# Mutating a nanobody against a Campylobacter DUF6984 family protein

Target, a DUF6984 family protein from Campylobacter: MRKIRPITTDELRLLNQILKNVYQLRKDRFFYVYEVVTLNDGGMGSFCFYYNNGVDPGKLEDKVYAIGEIEFFDIDNVGCLATLYAYNDNRVAELDIWKYDFSQLKQIPKYF

Starting nanobody, numbered sequentially along its chain: QVQLVESGGGLVQAGDSLRLSCAASGLTSSIQLMGWFRQAPGREREFVASIFRSGTTYYGTDSVKGRFAISRDNAKNTMYLQMNSLKPEDTAVYYCAAAVPLRYSDESLYWGQGTQVTVSS

The two are predicted to dock like this:
Amino acid sequence: MRKIRPITTDELRLLNQILKNVYQLRKDRFFYVYEVVTLNDGGMGSFCFYYNNGVDPGKLEDKVYAIGEIEFFDIDNVGCLATLYAYNDNRVAELDIWKYDFSQLKQIPKYF
Amino acid sequence: QVQLVESGGGLVQAGDSLRLSCAASGLTSSIQLMGWFRQAPGREREFVASIFRSGTTYYGTDSVKGRFAISRDNAKNTMYLQMNSLKPEDTAVYYCAAAVPLRYSDESLYWGQGTQVTVSS
Repeated sequence: MRKIRPITTDELRLLNQILKNVYQLRKDRFFYVYEVVTLNDGGMGSFCFYYNNGVDPGKLEDKVYAIGEIEFFDIDNVGCLATLYAYNDNRVAELDIWKYDFSQLKQIPKYF
Repeated sequence: QVQLVESGGGLVQAGDSLRLSCAASGLTSSIQLMGWFRQAPGREREFVASIFRSGTTYYGTDSVKGRFAISRDNAKNTMYLQMNSLKPEDTAVYYCAAAVPLRYSDESLYWGQGTQVTVSS
């Protein structure tokens, strides 16, 4: 089992920027919690949300759907894509970060 | 599990072209990002190019821009690197790589075995 931890301020800023764009296009509301589990993606920064229901959200068989994306640059000027996923009941499930050169994410931007 | 197998390497002369292929098998529907790296003797592994499932591409150094083109056939789970106007400096072992979300896997990053490209002057 991966370690449950609080979402960081940087991660929350990224999440909220994606959700801002989502709400410009949709009327649906999405719900999230402040406990997350880091995904082992080689340090690119992906994480999933841990709901206090006794089941690891990363192990759930429930389908997830992409609801929004944002592109940004890391401080080394390498491009990144962040994709936000939710369950069918609009709980936010996972935020994936894909760094284009496969290197570790150095810093989530302070401003979007 | 994802398995990656490169092919298409070989010995060519400067100015020639080669097309490398990387065939993926296993949990291939989860592969969002694929890429090519190369390593010449006595040098560090160098990022060459990458491509998302969407087709968006990214290239590493200026020395390969305009000469190399990365592409991906999602239906065949195969990535390609078209290398044109090859130079002796392009001599290296070329590796393909794939990154997957870890919802269903213990490994995030998979590597192929490598294929040798040798460019003689």

All structures and effects on binding described here were predicted by computation, not measured in a laboratory.

## Round 1: Gly35Gln

The nanobody's Gly35, in CDR1, lay just within reach of target Phe102 and was changed to glutamine. Against the starting sequence, which remained the working design, Gly35Gln lost heavily on predicted binding. The mutant could not be placed reliably on the target. Glycine has no side chain, and glutamine probably intruded on space that the target's ring needed.

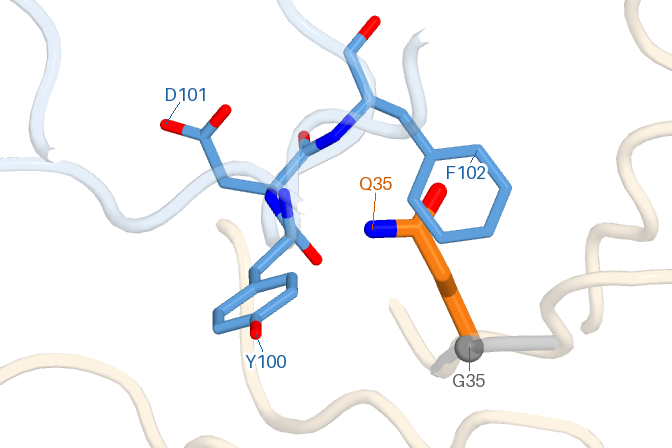
Gly35Gln laid onto the earlier pose, with the old residue gray, the new side chain orange and target Tyr100, Asp101 and Phe102 blue. Dashes in these pictures mark polar contacts in a single prediction; a bond that most other predictions lack is treated as absent in the text.

## Round 2: Leu102Tyr and Tyr104Ala

Both mutations fell in the nanobody's CDR3, where Leu102 rested against target Asn40 and Tyr104 had no lasting contact. The pair made predicted binding stronger and entered the working design. Tyr102 lay against target Leu39 and Gly58 and hydrogen-bonded through its backbone to Glu94, while Ala104 grazed target Gly58 and Leu60. Nanobody Ser108 gained a main-chain hydrogen bond with target Asn40. The broad tyrosine ring may have covered this loop surface better than leucine, although neither mutation was tested alone.

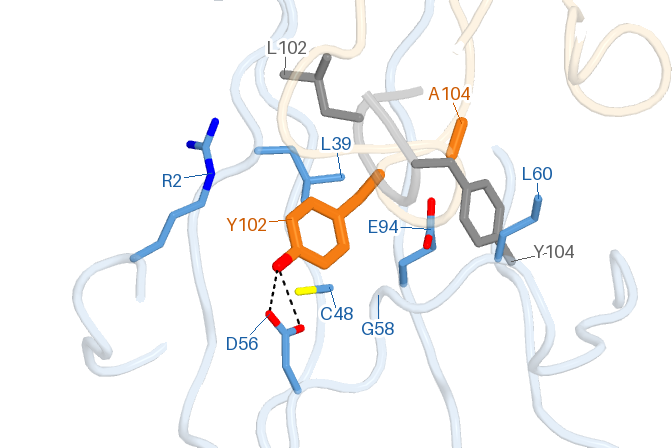
Leu102Tyr and Tyr104Ala near target Leu39, Gly58, Leu60 and Glu94.

## Round 3: Ala99Tyr and Leu109Phe

Aromatic rings replaced CDR3 Ala99, which touched target Trp98, and Leu109, which touched target Phe102. As a result, predicted affinity fell steeply, and both were discarded. The new residues kept those partners and Phe109 also reached target Met44, but Ser108 lost its main-chain bond to target Asn40. The extra bulk may have pushed the loop out of position.

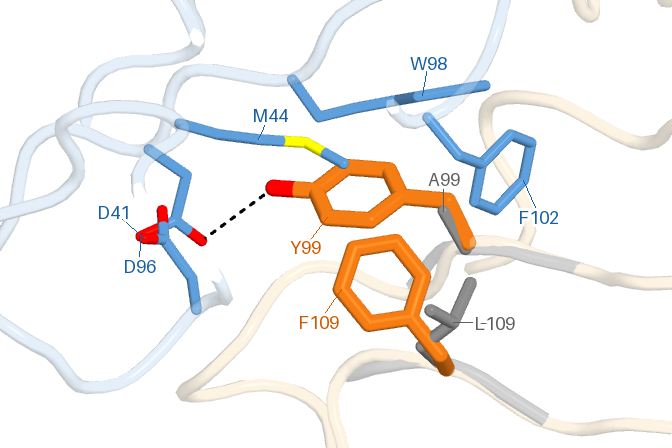
Ala99Tyr and Leu109Phe near target Met44, Trp98 and Phe102, with the old binder laid onto the new pose.

## Round 4: Glu107Leu

Leucine replaced CDR3 Glu107, which hydrogen-bonded to target Asn40. The mutant was expected to bind less avidly than the working design and was dropped. Leu107 only brushed Asn40, and the neighboring Ser108 lost its main-chain bond to that residue, though nanobody Tyr102 gained a hydrogen bond to target Arg2. A hydrocarbon side chain cannot accept a hydrogen bond from an amide, which likely explained the loss.

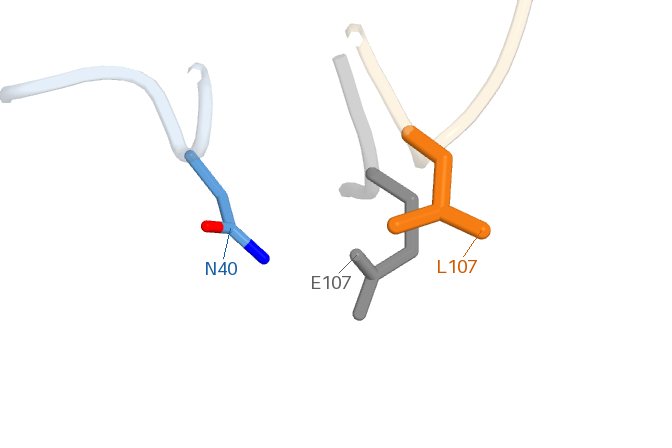
Glu107Leu beside target Asn40.

## Round 5: Gln32Leu

Gln32, in CDR1, lay against target Trp98 and was exchanged for leucine. Against the working design, Gln32Leu lost on predicted binding and was set aside. Leucine still met Trp98, but other contacts shifted: nanobody Phe52 left Trp98 and Tyr58 left target Asp101, while Phe47 reached target Tyr100 and Leu109 reached Met44. The branched side chain may have altered how the nanobody sat on the tryptophan.

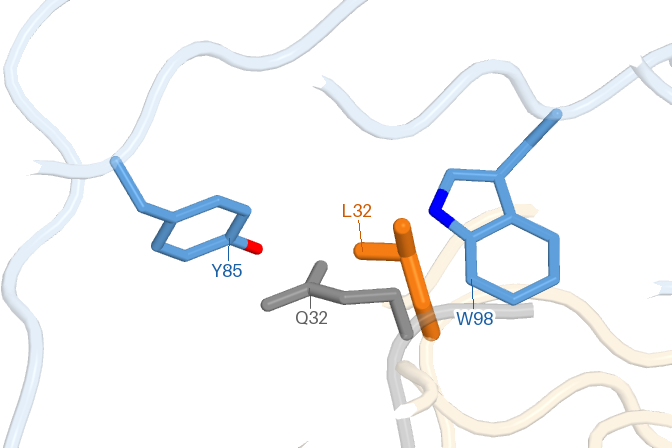
Gln32Leu with target Tyr85 and Trp98.

## Round 6: Ser30Asp and Gly35Lys

In CDR1, Ser30 had no persistent partner and Gly35 bordered target Phe102. Substituting aspartate and lysine made predicted binding far weaker, and neither was kept. No dependable model of the complex emerged. Given round 1, crowding at position 35 was the likelier cause, though the aspartate could have contributed.

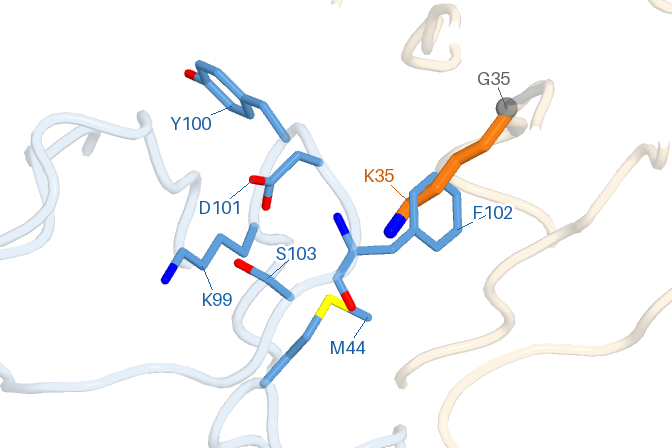
Gly35Lys laid onto the earlier pose near target Met44, Tyr100, Asp101 and Phe102.

## Round 7: Leu27Arg and Ser50Arg

Arginine replaced both CDR1 Leu27, which made no regular contact, and CDR2 Ser50, which hydrogen-bonded to the backbone of target Tyr100. Predicted affinity decreased sharply as a result, and the pair was rejected. The mutant's position on the target was uncertain. A serine hydroxyl bonds at short range, so the much longer arginine plausibly had no room there.

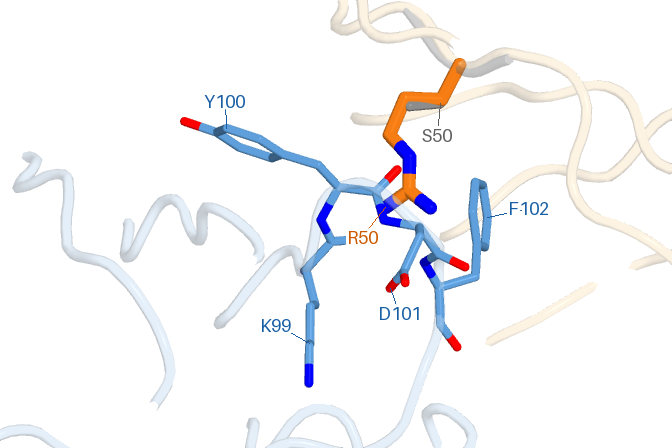
Ser50Arg laid onto the earlier pose beside target Lys99, Tyr100, Asp101 and Phe102.

## Round 8: Leu33Thr and Glu107Ser

Smaller hydroxyl-bearing residues replaced CDR1 Leu33, which touched target Trp98 and Phe102, and CDR3 Glu107, the partner of target Asn40. This mutant was expected to bind much less avidly than the working design and went no further. Thr33 still met both rings, but Ser107 scarcely reached Asn40, and nanobody Arg103 left target Val64. The missing hydrogen bond echoed round 4, and threonine may also have offered the rings too little nonpolar surface.

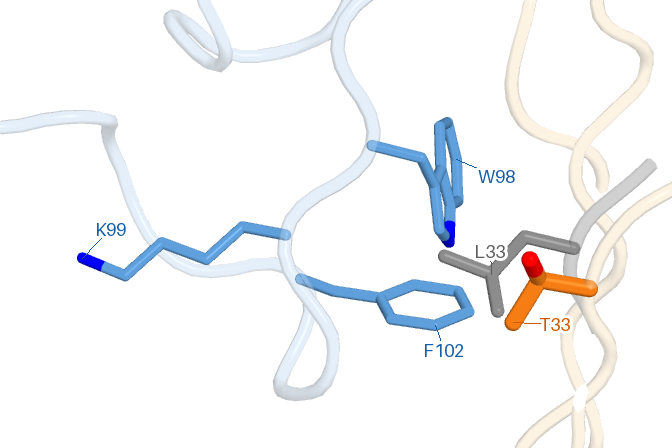
Leu33Thr with target Trp98, Lys99 and Phe102.

## Round 9: Tyr102Asp

The nanobody's Tyr102, which covered target Leu39 and Gly58 and bonded through its backbone to Glu94, became aspartate. Tyr102Asp lost to the working design on predicted binding, so tyrosine stayed. Asp102 found no stable partner, and Arg103 lost its hydrogen bond to the backbone of target Pro57. A short carboxylate probably suited neither the nonpolar Leu39 nor the acidic Glu94.

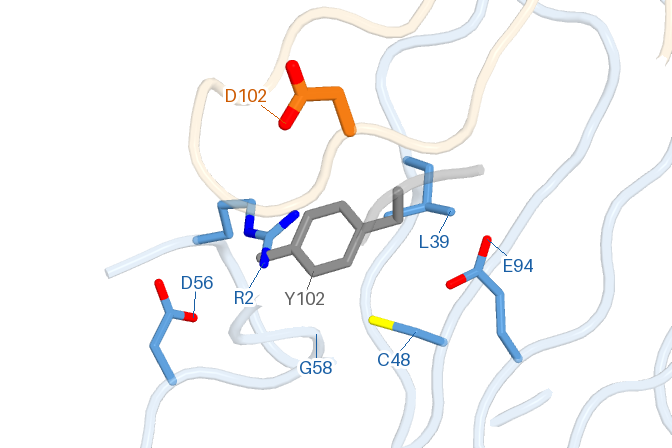
Tyr102Asp near target Leu39, Asp56, Gly58 and Glu94.

## Round 10: Gln32Tyr and Tyr102Ala

This round changed nanobody Gln32, beside target Trp98, and Tyr102, beside target Leu39, Gly58 and Glu94. The mutations made predicted binding weaker and were not retained. Tyr32 still touched Trp98, Ala102 kept only Leu39, and nanobody Tyr58 parted from target Val78 and Asp101. Either mutation could have been responsible, since replacements at each position had already fared worse on their own.

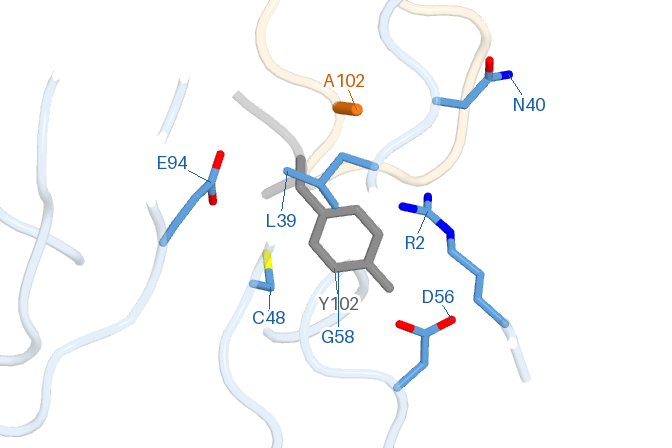
Tyr102Ala near target Leu39, Asn40, Gly58 and Glu94.

## Round 11: Leu33Met

Methionine replaced the nanobody's Leu33, which contacted target Trp98 and Phe102. Predicted affinity held about level, and the working design kept leucine. Met33 preserved both contacts and extended to target Lys99 and Tyr100, while Ser108 lost its main-chain bond to target Asn40. A flexible hydrophobic residue of similar size apparently served equally well, without profiting from its wider reach.

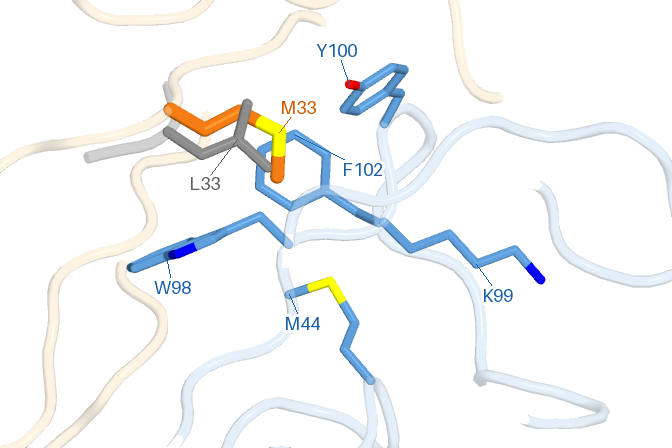
Leu33Met with target Trp98, Lys99, Tyr100 and Phe102.

## Round 12: Ala97Met and Ala99Met

CDR3 Ala97 and Ala99, lying against target Phe102 and Trp98 respectively, both became methionine. The mutant was expected to bind far less avidly than the working design and was abandoned. Its complex could not be modelled with confidence. As in round 3, enlargement at position 99 accompanied a large loss, suggesting that one or both alanines left necessary room for the target's rings.

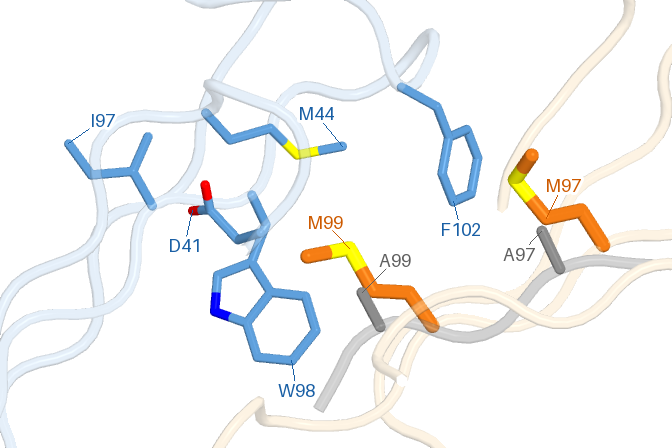
Ala97Met and Ala99Met near target Met44, Trp98 and Phe102.

## Round 13: Tyr58Ser

Tyr58, in CDR2, spanned target Val78, Tyr100 and Asp101 and was shortened to serine. Against the working design, Tyr58Ser lost on predicted binding and was not adopted. Ser58 retained only Tyr100, which nanobody Phe47 now also touched. Serine was presumably too small to cover the surface beneath the original ring.

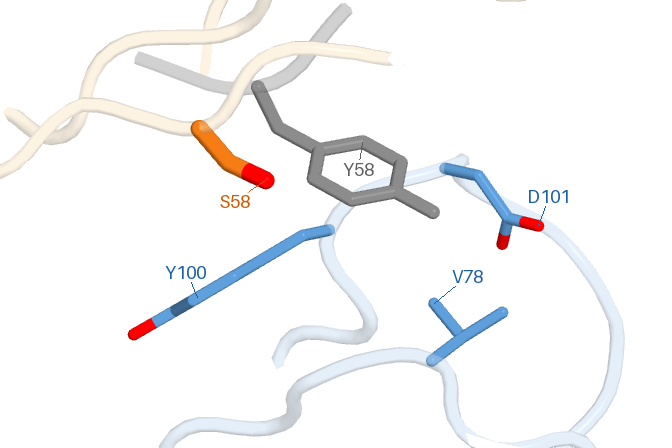
Tyr58Ser with target Val78, Tyr100 and Asp101.

## Round 14: Gly35Gln and Phe52Gln

Glutamine replaced nanobody Gly35, next to target Phe102, and CDR2 Phe52, which nestled against target Leu81, Trp98 and Tyr100. The pair made predicted binding much weaker and was discarded. No trustworthy binding arrangement was found. Gly35Gln alone had done the same, so this round revealed little about Phe52.

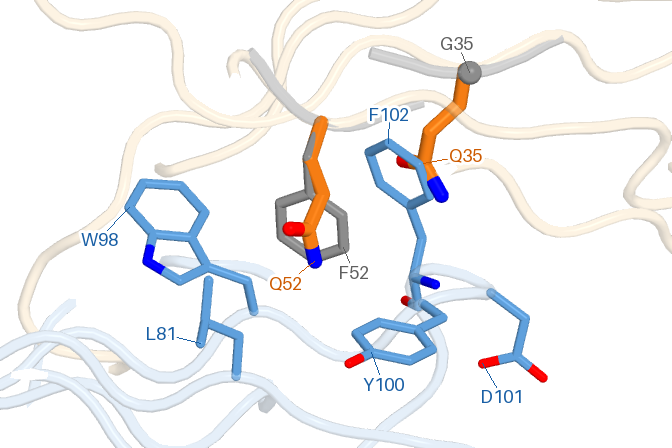
Gly35Gln and Phe52Gln laid onto the earlier pose near target Leu81, Trp98, Tyr100 and Phe102.

## Round 15: Tyr58Trp and Ser108Gly

Tryptophan replaced nanobody Tyr58, over target Val78, Tyr100 and Asp101. Glycine replaced Ser108, which hydrogen-bonded to the backbone of target Asn40 and touched Asp41. Predicted affinity stayed about the same, and the working design was unchanged. Trp58 traded Asp101 for target Phe73, while Gly108 only skimmed its former partners. Both mutations may have been neutral, or the larger ring may have offset the lost hydrogen bonding.

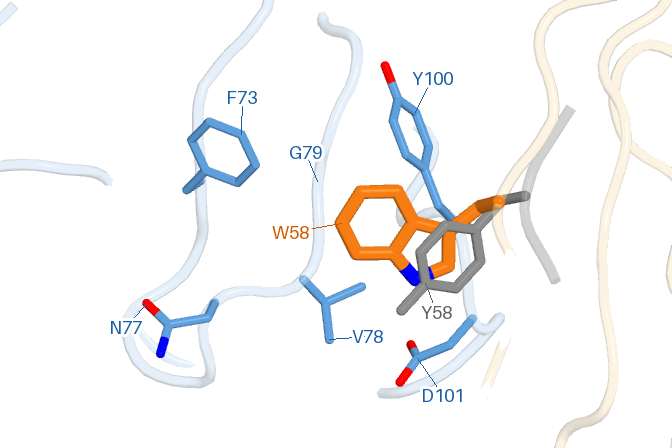
Tyr58Trp with target Phe73, Val78, Tyr100 and Asp101.

## Round 16: Leu27Pro and Ser50Arg

Proline replaced nanobody Leu27, which had no consistent partner, and arginine replaced Ser50, bonded to the backbone of target Tyr100. The mutant was expected to bind much less avidly than the working design and was rejected. Its placement was unreliable, as in round 7. The shared Ser50Arg was the natural suspect, although both rounds also removed Leu27.

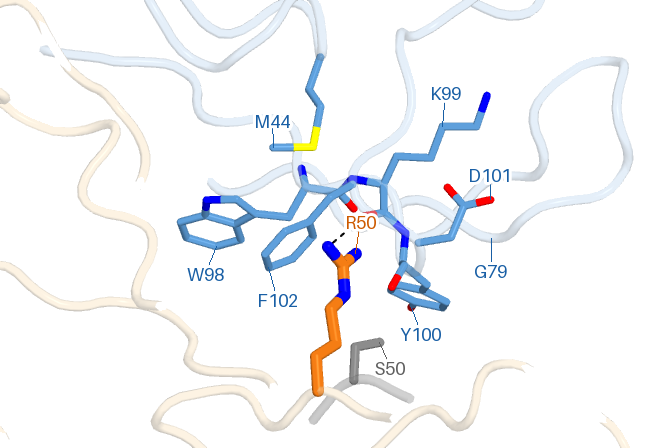
Ser50Arg near target Trp98, Tyr100, Asp101 and Phe102.

## Round 17: Arg103Lys

Lysine replaced CDR3 Arg103, which hydrogen-bonded to the backbone of target Pro57 and touched Val64 and Glu94. Arg103Lys won on predicted binding and joined the working design. Lys103 gave up Pro57, kept Val64 and hydrogen-bonded through its own backbone to Glu94. The slimmer side chain may have let the loop settle better while keeping a positive charge near acidic target residues.

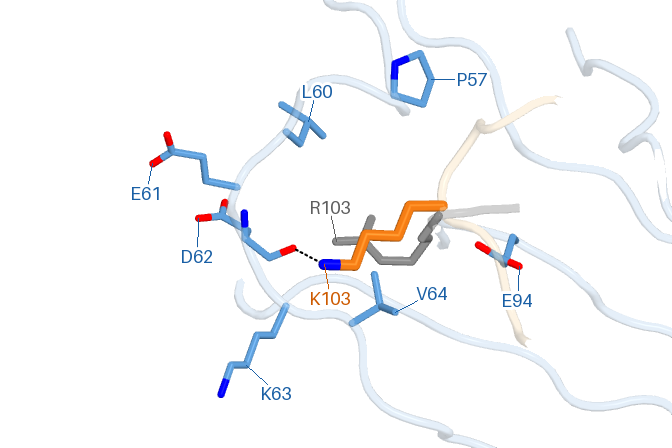
Arg103Lys near target Pro57, Val64 and Glu94.

## Round 18: Pro101Ala

CDR3 Pro101, seated against target Tyr85 and Trp98, became alanine. Pro101Ala made predicted binding weaker, so proline stayed. Ala101 kept only Trp98, and its neighbors rearranged: Tyr102 lost its backbone bond to target Glu94, and Lys103 exchanged target Val64 for Leu39. Proline likely both fitted the aromatic surface and held the loop in shape.

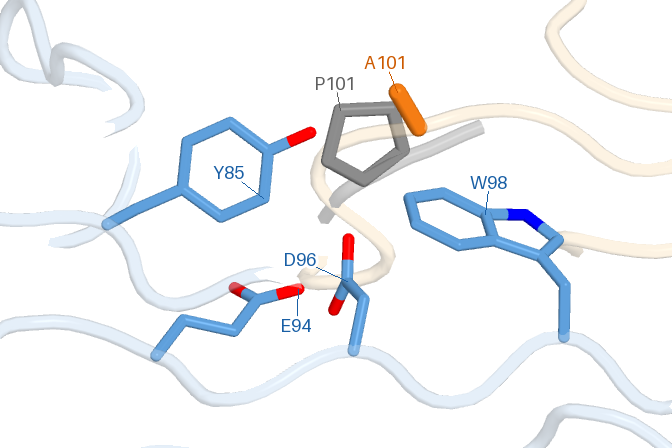
Pro101Ala with target Tyr85, Glu94, Asp96 and Trp98.

## Round 19: Val100Leu and Asp106Gly

In CDR3, Val100 had no sustained contact and Asp106 only brushed target Arg2. With leucine and glycine in their places, predicted affinity increased, and both entered the working design. Leu100 lightly touched target Trp98, and Gly106 had no regular partner. These faint contacts did not explain the gain, which could not be assigned to either mutation.

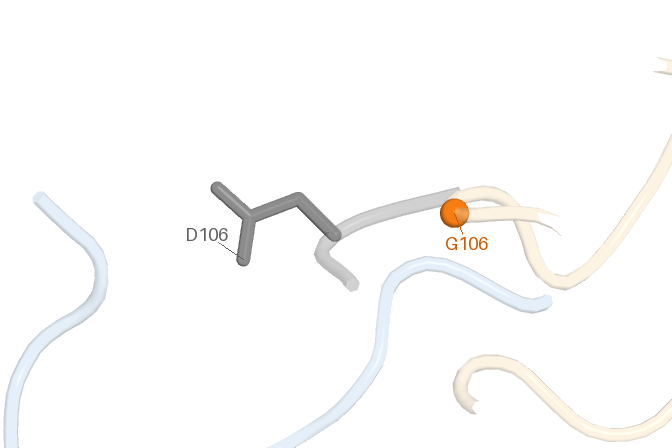
Asp106Gly, with the old binder laid onto the new pose and no target residue close enough to be drawn.

## The resulting design and what the target favors

The best design carried Val100Leu, Leu102Tyr, Arg103Lys, Tyr104Ala and Asp106Gly, all in CDR3. It was predicted to bind far better than the starting nanobody, through a confidently modelled interface.

Final sequence: QVQLVESGGGLVQAGDSLRLSCAASGLTSSIQLMGWFRQAPGREREFVASIFRSGTTYYGTDSVKGRFAISRDNAKNTMYLQMNSLKPEDTAVYYCAAALPYKASGESLYWGQGTQVTVSS

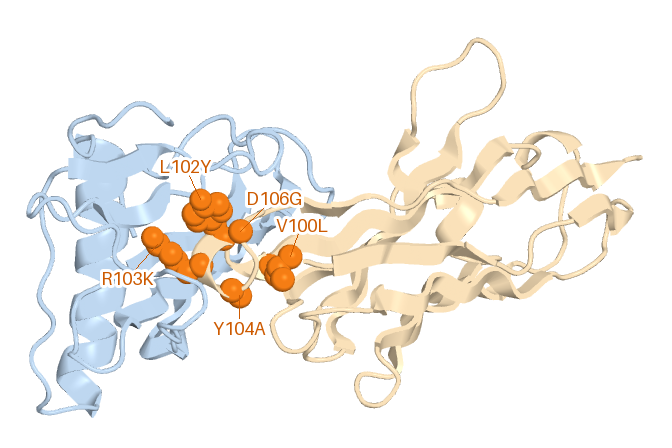
The final complex, with the target pale blue, the nanobody pale orange and the side chains that differ from the start as orange spheres.

The modelled interface centered on the target's aromatic Trp98, Tyr100 and Phe102. Around them, the predictions favored the nanobody's Gln32, leucine or methionine at 33, a rigid Pro101 and a large aromatic residue at 58. Phe37, Phe47, Phe52 and Leu109 supplied further nonpolar contact, though their individual worth was not established. Small residues appeared to matter too, most clearly Gly35 and probably Ser50, Ala97 and Ala99.

Along the target's adjoining surface, the predictions favored tyrosine at nanobody position 102, against Leu39, and lysine at 103, which in the final model formed a salt bridge with target Asp56. Both hydrogen-bonded through their backbones to target Glu94. Glutamate was also preferred at 107, probably because it could hydrogen-bond to target Asn40.

The predictions weighed against shrinking nanobody residues 58, 101 or 102 and against replacing Glu107. Above all, they disfavored bulky side chains in place of the small residues facing the target's aromatic rings.